Mutating a nanobody against a transferrin-binding protein-like target

Our target is the transferrin-binding protein-like solute binding protein from Paralysiella testudinis: MSYARYGVVKVDGNPIVFAQGNLSTDTPTTGKATYEGLSVHVAGSAAPITGDSRFDVDFGAKKLIGVVGVAGGGIELSADITGNTFSGTHQISGVQTQGAFYGPQAAELSGTYSNKAANYNGAFGAVKQP

Our starting binder is a nanobody, numbered sequentially along its chain: QVQLQESGGGLVQAGGSLRLSCAASGTTSDIIYDGWYRQAPGKQREWVAGIFSRGSTYYADFVKGRFTISRDNAKNTVFLQMNSLKPEDTAVYYCNRFTSDNFGKYAPWGKGTQVTVSS

Structure prediction before any mutation:
Amino acid sequence: MSYARYGVVKVDGNPIVFAQGNLSTDTPTTGKATYEGLSVHVAGSAAPITGDSRFDVDFGAKKLIGVVGVAGGGIELSADITGNTFSGTHQISGVQTQGAFYGPQAAELSGTYSNKAANYNGAFGAVKQP
Amino acid sequence: QVQLQESGGGLVQAGGSLRLSCAASGTTSDIIYDGWYRQAPGKQREWVAGIFSRGSTYYADFVKGRFTISRDNAKNTVFLQMNSLKPEDTAVYYCNRFTSDNFGKYAPWGKGTQVTVSS
Repeated sequence: MSYARYGVVKVDGNPIVFAQGNLSTDTPTTGKATYEGLSVHVAGSAAPITGDSRFDVDFGAKKLIGVVGVAGGGIELSADITGNTFSGTHQISGVQTQGAFYGPQAAELSGTYSNKAANYNGAFGAVKQP
Repeated sequence: QVQLQESGGGLVQAGGSLRLSCAASGTTSDIIYDGWYRQAPGKQREWVAGIFSRGSTYYADFVKGRFTISRDNAKNTVFLQMNSLKPEDTAVYYCNRFTSDNFGKYAPWGKGTQVTVSS
């Protein structure tokens, strides 16, 4: 990724997930895009696990849906877009997602997700596909 | 709005197979994503599998290669092929579809189709 970075760091033994970068200033307001990338997942005190990620975005509808891969499985995510950011609570699992678009024309997306009831969180980063 | 009807459930012995079908109707909007979900008695509904508009598929961890989601656009139907079924797969199975019109919000849930796996 060229505009965003994401990951996990330990602060006093506690894993903290993050996503950051050069925010998009020209995020599209129409059209659709597919993003592919990676993720990191933290369940309780277990060591972080890397996986893949995929997002379909509809900038006109201001919505996205995605899946982050976890140990051969996945977690379904959904969010609403506001300007160059997105956030949402998954209607079934209650997983909370938040993030932003980075680089020119939302070239990349990155964010975090959490589920307090199931005791996990994670981060993801993905690149717009042609 | 999208209307969904699940079928193909039934009673099967452990190790058996079932193929679930999801008939979708009520909209001409572009398909974004289809998902299969399940709900066992006393438990919350959970995601099982998803298929994106470009055909990429994802599965919940508990599937472990046993299920396959697929879509037949000509028949406007989504399938879940379930192999190597286990008693813990016993649940009512539901599908849902995101289109351009309802992206990010689930359509009204159908009645589902019961899958019962005996040991």

Every structure and binding effect here is a prediction drawn from computer-modelled interfaces, not a measurement.

We begin with F52D, Y58F and Y106F, and the modelled binder greatly underperforms the parent sequence, our best design so far. In the parent, the binder's Phe52 lies across the target's Arg54, Asp56, Ile65, Gly66 and Val67, its Tyr58 touches Arg54 and Val67, and its Tyr106 hydrogen bonds to Glu76 and His90. The variant has no reliable pose. Putting a carboxylate near the target's Asp56 may hurt, but two hydroxyls vanish too. We keep the parent.

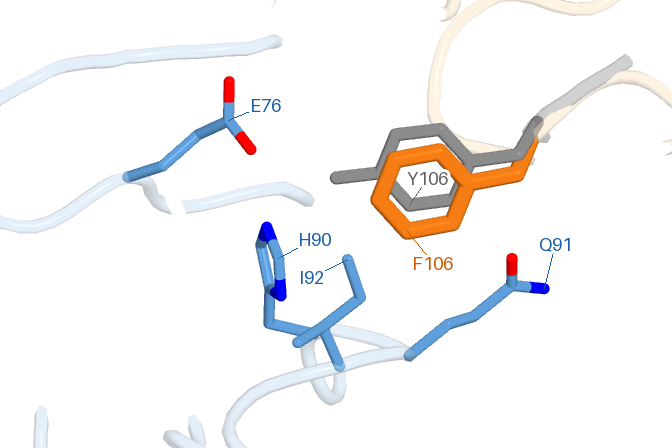
Y106F beside the target's Glu76, His90, Gln91 and Ile92, with the old side chain gray, the new one orange and target residues blue. Here and below, any dashes link polar atoms that lie close in one sampled model; the description keeps to bonds found in a majority of the models.

The next step, F98L, may make the binder less potent. The binder's Phe98, in CDR3, rests on the target's Ile65. Leucine is also hydrophobic, yet the model cannot place this variant with confidence, so the cause is unclear. The parent stays.

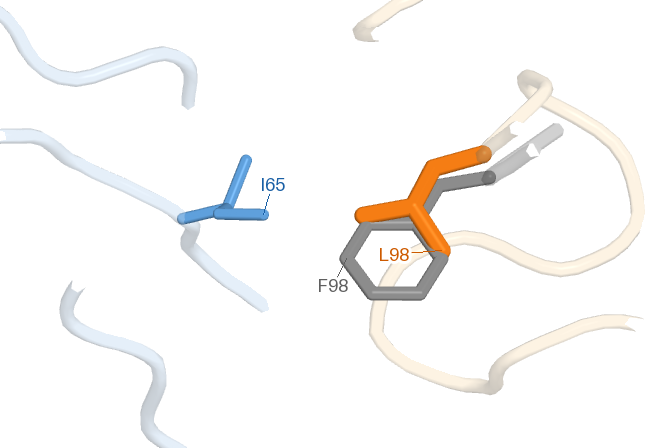
F98L beside the target's Ile65.

Now take F98Q, Y106I and A107G, which in silico look like a large upgrade. The binder's Gln98 preserves the contact with the target's Ile65, so a ring is not essential there. Ile106 gives up the tyrosine's hydrogen bonds to the target's Glu76 and His90, keeps touching Gln91 and Ile92, and adds a backbone hydrogen bond to Gln91. Binder position 107 makes no lasting contact either way. Perhaps a smaller residue beside a flexible glycine lets CDR3 settle closer, though the credit belongs to the set. This becomes the parent sequence.

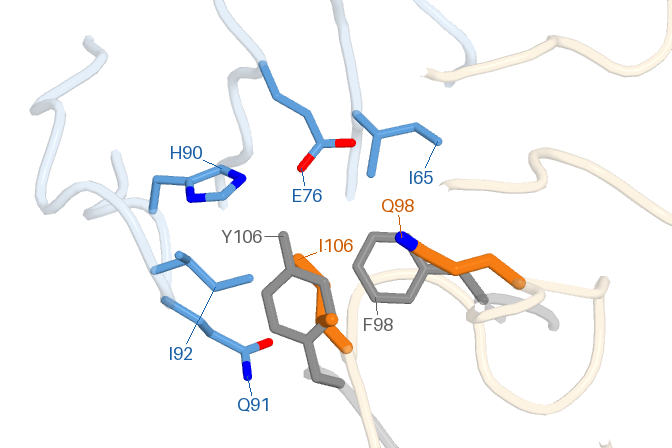
Y106I and F98Q with the target's Ile65, Glu76, His90, Gln91 and Ile92.

If we apply Y58F alone, predicted binding goes down. The binder's Tyr58, in CDR2, lies against the target's Asp52, Arg54, Val67 and Gly69. Phenylalanine keeps all of these and adds Val68, while the binder's Gln98 loses touch with Ile65. The hydroxyl may suit the charged neighbors better than a bare ring does. We retain tyrosine.

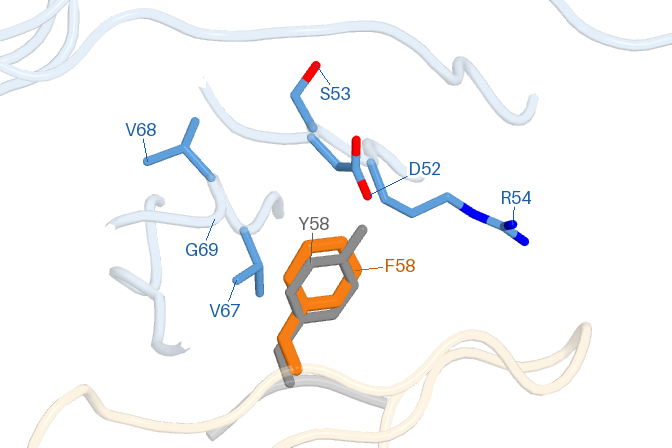
Y58F with the target's Asp52, Arg54, Val67 and Gly69.

In silico, Y33R, K105N and I106Q should lower affinity sharply. The binder's Tyr33, in CDR1, does two jobs, covering the target's Ile65 and hydrogen bonding to Glu76. Its Lys105 only grazes Gln91, and Ile106 contacts Gln91 and Ile92. Arginine could in principle pair with a glutamate, but no dependable pose emerges. Losing the ring is one possible cause, and we discard all three.

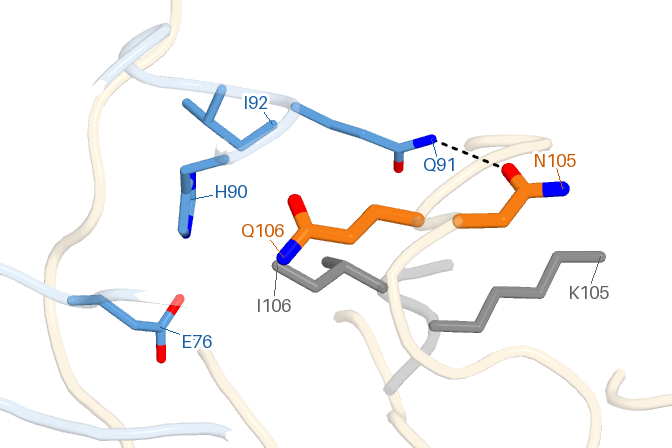
I106Q and K105N near the target's Glu76, His90, Gln91 and Ile92.

For the variant with R54Y, Y58T and I106S, predicted affinity improves. The binder's Arg54 hydrogen bonds to the backbone of the target's Pro130, but sits close to the target's own Arg54. Tyrosine removes that like-charge pairing and leans on the target's Lys32. Thr58 retains only the Val67 contact, and Ser106 releases Ile92 while keeping its backbone bond to Gln91. The pose also shifts: the binder's Tyr59 loses its backbone bond to the target's Gly74, while framework residues Ala60 and Asp61 meet Gly73 and Gly72, the latter through a new backbone bond. Charge relief and reseating may both contribute. This is our new parent.

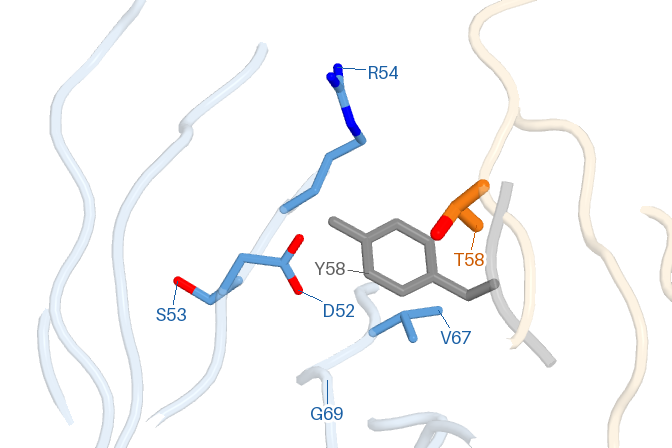
Y58T with the target's Asp52, Arg54, Val67 and Gly69.

With Y33S, S56V and N96Q, the computed result falls far below the parent. Serine is too short to do Tyr33's work on the target's Ile65 and Glu76. Valine adds a branch where the binder's Ser56 brushes the target's Arg54 and Asp56, and glutamine lengthens a side chain already touching Ile92. Without a trustworthy pose we cannot separate these effects, and none is kept.

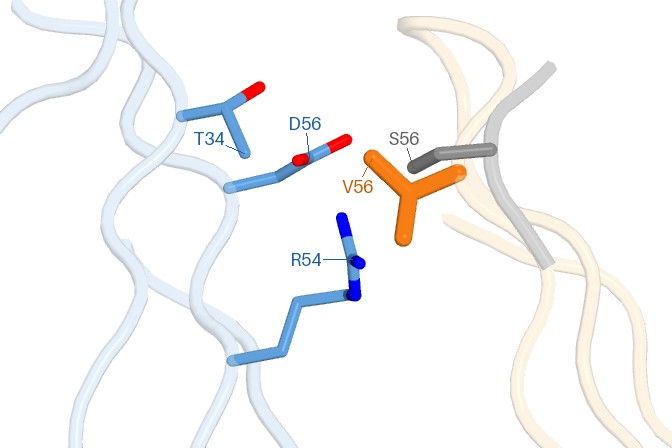
S56V, overlaid on the parent's pose, near the target's Thr34, Arg54 and Asp56.

F52Y, T57E and K105N may leave the binder much less potent. Its Phe52 now covers the target's Arg54, Asp56, Ile65 and Gly66, while Thr57 skims Arg54 and Lys105 rests on Gln91. Glutamate near an arginine sounds attractive, but the model finds no convincing arrangement. The extra hydroxyl at binder position 52 may not fit, though either other mutation could be responsible. The parent stands.

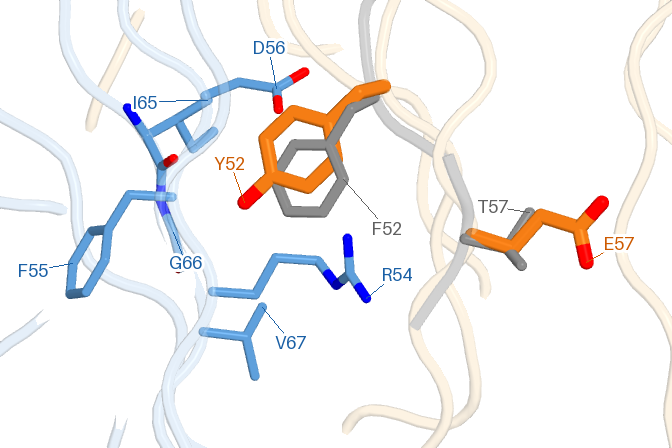
F52Y and T57E, overlaid on the parent's pose, with the target's Arg54, Asp56, Ile65 and Gly66.

Next come Y33F, Y54F and S100W, which look like a major downgrade in silico. Phenylalanine at binder position 33 cannot hydrogen bond to the target's Glu76. The ring touching the target's Lys32 also loses its hydroxyl, and a bulky tryptophan replaces a serine that just reaches Lys63. The pose becomes uncertain, so the lost bond remains only a suspect. We leave these behind.

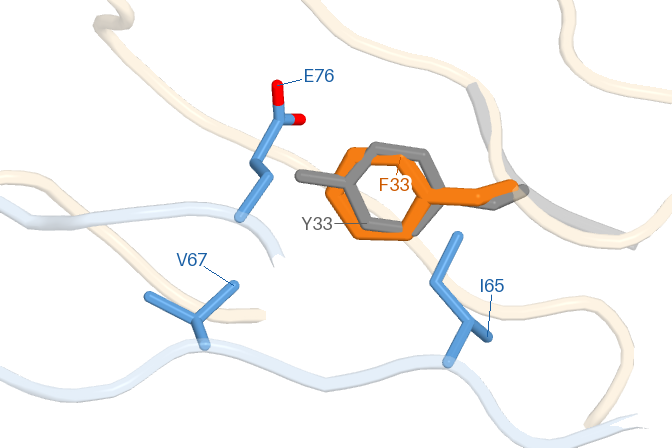
Y33F, overlaid on the parent's pose, with the target's Ile65, Val67 and Glu76.

Apply F52L, T57Y and G104A, and predicted binding drops steeply. Leucine removes the binder's flat ring over the target's Ile65 and Gly66, and tyrosine adds bulk near the target's Arg54. The binder's Gly104 makes a backbone-to-backbone hydrogen bond with Gln91, which might need a conformation that glycine adopts most easily. No reliable pose is available to check that, and the parent is unchanged.

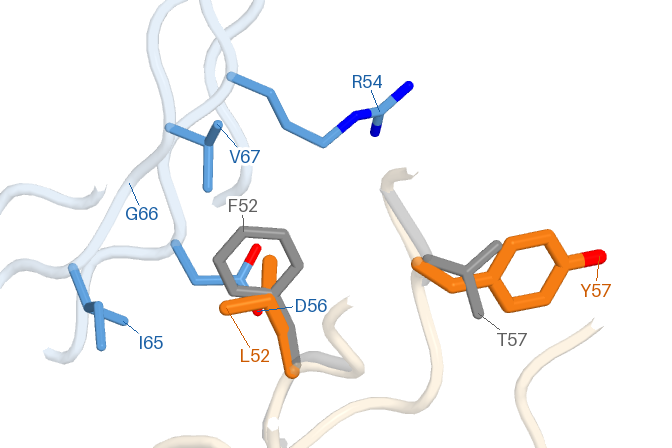
F52L and T57Y, overlaid on the parent's pose, with the target's Arg54, Asp56, Ile65 and Gly66.

F52Q, T58F and F103V should, by the model, greatly reduce affinity. Two binder rings go at once: Phe52, and Phe103, which spreads over the target's Lys63, Ile65, Ser78 and Ala79. Meanwhile a ring replaces the small threonine against Val67. The variant cannot be placed confidently, plausibly because so much cover around the target's Ile65 is gone. We stay with the parent.

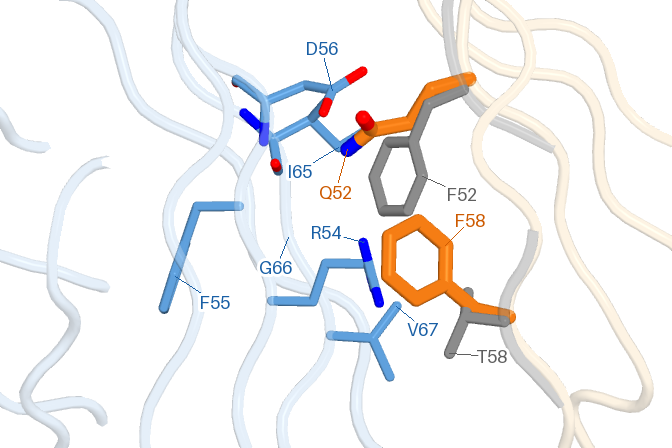
F52Q and T58F, overlaid on the parent's pose, with the target's Arg54, Asp56, Ile65 and Val67.

For S56I alone, predicted affinity declines dramatically. The binder's Ser56 makes only glancing contact with the target's Arg54 and Asp56, yet isoleucine leaves no credible pose. I infer that a branched, greasy side chain suits this charged spot poorly, which would also fit the earlier valine variant. A light contact can still matter, and serine stays.

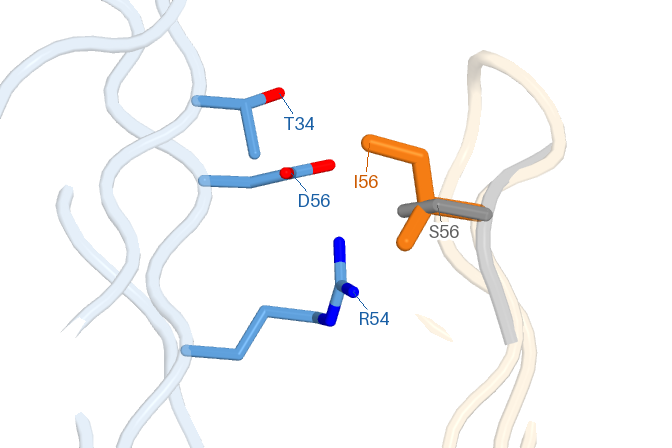
S56I, overlaid on the parent's pose, near the target's Thr34, Arg54 and Asp56.

The set Y33S, F52M and S53D underperforms the parent by a wide margin in the model. The binder's Ser33 loses the target's Glu76 and hardly reaches Ile65. Met52 keeps the target's Asp56 and Ile65 but loses Arg54 and Gly66. The binder's Asp53, replacing a serine that grazes Asp56, forms a salt bridge with the target's Lys32, and its Tyr54 and Ser56 gain hydrogen bonds. These polar gains apparently cannot make up for the lost aromatic packing, so the parent remains.

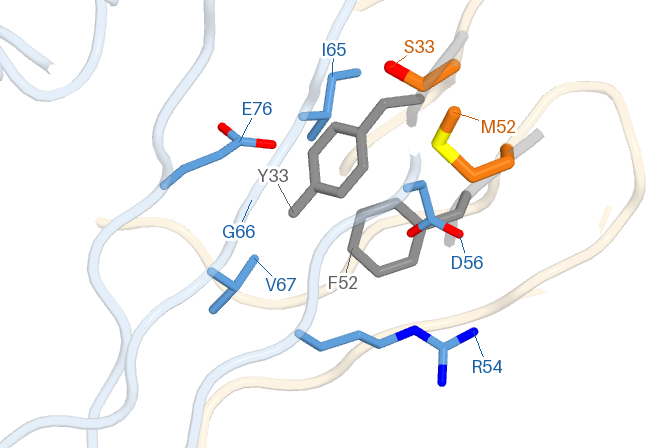
F52M and Y33S with the target's Arg54, Asp56, Ile65, Gly66 and Glu76.

S56D, N96Y and F103Y are expected to make the binder far less potent. The new aspartate could meet the target's Arg54, but also lies near its Asp56. Tyrosine is much larger than the asparagine touching the target's Ile92, and binder position 103 gains a hydroxyl around Ser78 and Ala79. With no settled pose, repulsion and crowding are only guesses. None carries forward.

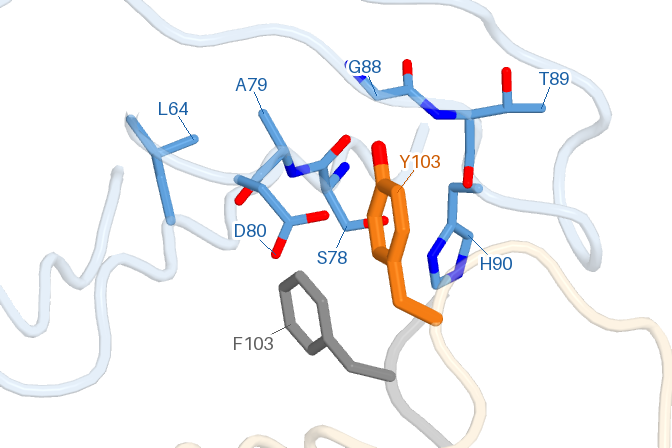
F103Y, overlaid on the parent's pose, near the target's Ser78, Ala79, Asp80 and His90.

Checked in silico, S106I looks like a severe downgrade. Like serine, the binder's Ile106 makes the backbone bond to the target's Gln91, and it regains Ile92. But the pose shifts, and the binder's Tyr54, Ala60 and Asp61 lose their respective contacts with the target's Lys32, Gly73 and Gly72. Isoleucine belonged to an earlier improvement, so context matters: in this parent, serine seems to permit the better seating. We keep it.

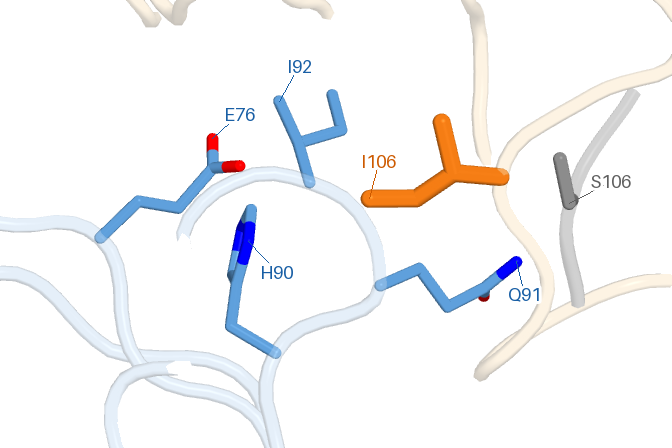
S106I, with the parent laid onto the new pose, beside the target's Glu76, His90, Gln91 and Ile92.

With F52N, Y54F and G104L applied, computed binding goes down a long way. Asparagine offers little of Phe52's broad surface to the target's Ile65 and Gly66, the ring by its Lys32 becomes less polar, and leucine replaces the glycine bonded to its Gln91. The model gives no firm pose and no single culprit. We hold on to the parent.

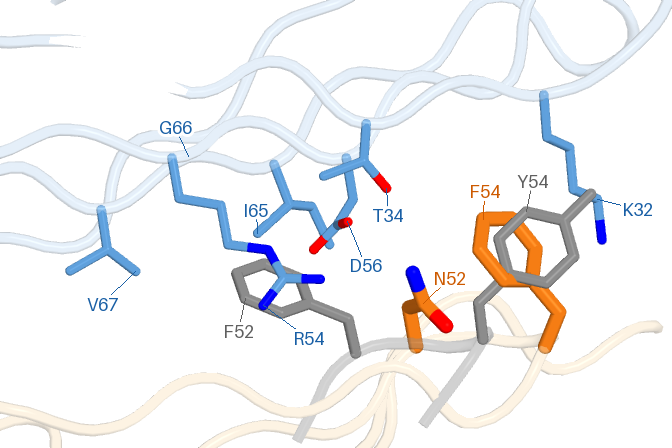
F52N and Y54F with the target's Lys32, Arg54, Asp56, Ile65 and Gly66.

In silico, Y33F, S100E and G104R should weaken binding greatly. Glutamate might complement the target's Lys63, but the binder again loses Tyr33's bond to Glu76 and the glycine that pairs with Gln91. The pose is undetermined, so we cannot weigh these separately, and we drop the set.

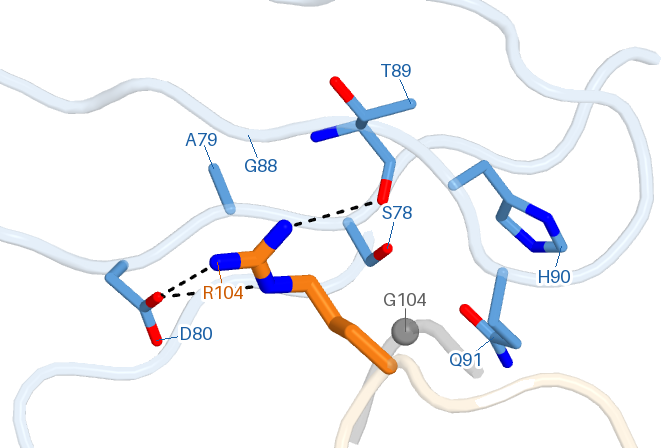
G104R near the target's Ser78, Thr89, His90 and Gln91.

For Y54G, predicted affinity improves. The binder's Tyr54 rests on the target's Lys32, whereas glycine makes no persistent contact, so the contacts do not explain the gain. Glycine may ease the CDR2 turn while still avoiding the original arginine's repulsion. We adopt it.

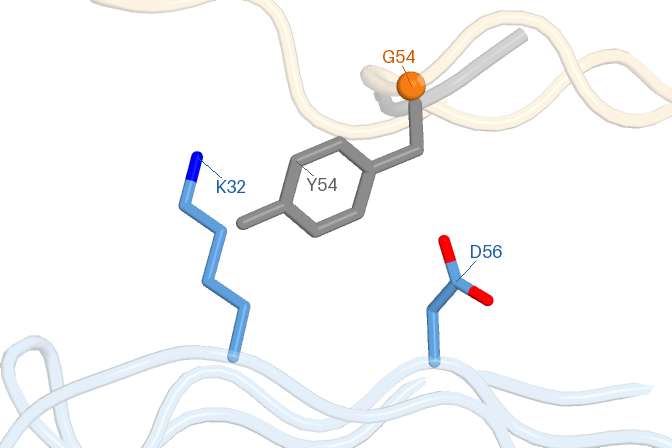
Y54G near the target's Lys32 and Asp56.

That gives our best design, with R54G, Y58T, F98Q, Y106S and A107G. It has a confidently modelled interface and is predicted to bind far better than the start: QVQLQESGGGLVQAGGSLRLSCAASGTTSDIIYDGWYRQAPGKQREWVAGIFSGGSTTYADFVKGRFTISRDNAKNTVFLQMNSLKPEDTAVYYCNRQTSDNFGKSGPWGKGTQVTVSS

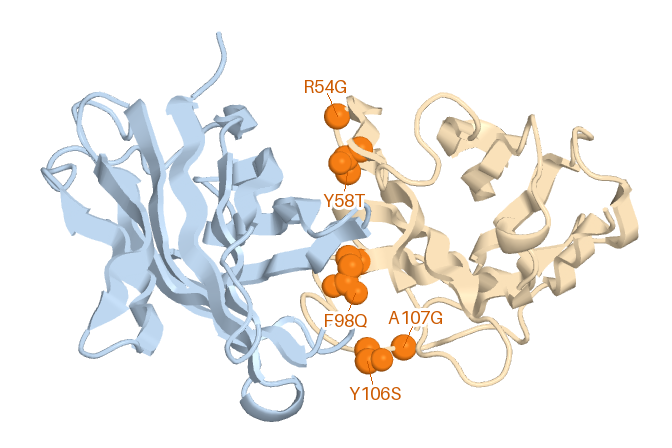
The final complex, with the target pale blue, the binder pale orange and side chains that differ from the start as orange spheres.

So what does this target want? The predictions favor covering its Ile65 with the binder's aromatic Tyr33, Phe52 and Phe103, joined by Gln98. They favor hydrogen bond donors around its Glu76, supplied by the binder's Tyr33, Tyr37 and Trp47. On one flank, the binder's Gly104 and Ser106 make backbone bonds to the target's Gln91, while Tyr37, Asn96 and Trp109 touch Ile92. On the other, the binder's Asp61 and Phe62 bond to the backbone of the target's Gly72.

Elsewhere the predictions favor small binder residues: glycine at 54, serine at 56 to hydrogen bond with the target's Arg54, threonine at 58 against its Val67, and serine at 106. They argue against isoleucine at 56 or, in this pose, at 106. More tentatively, since these were tested only in combination, they discourage a positive charge at binder position 54 and replacing Tyr33, Phe52, Phe103 or Gly104.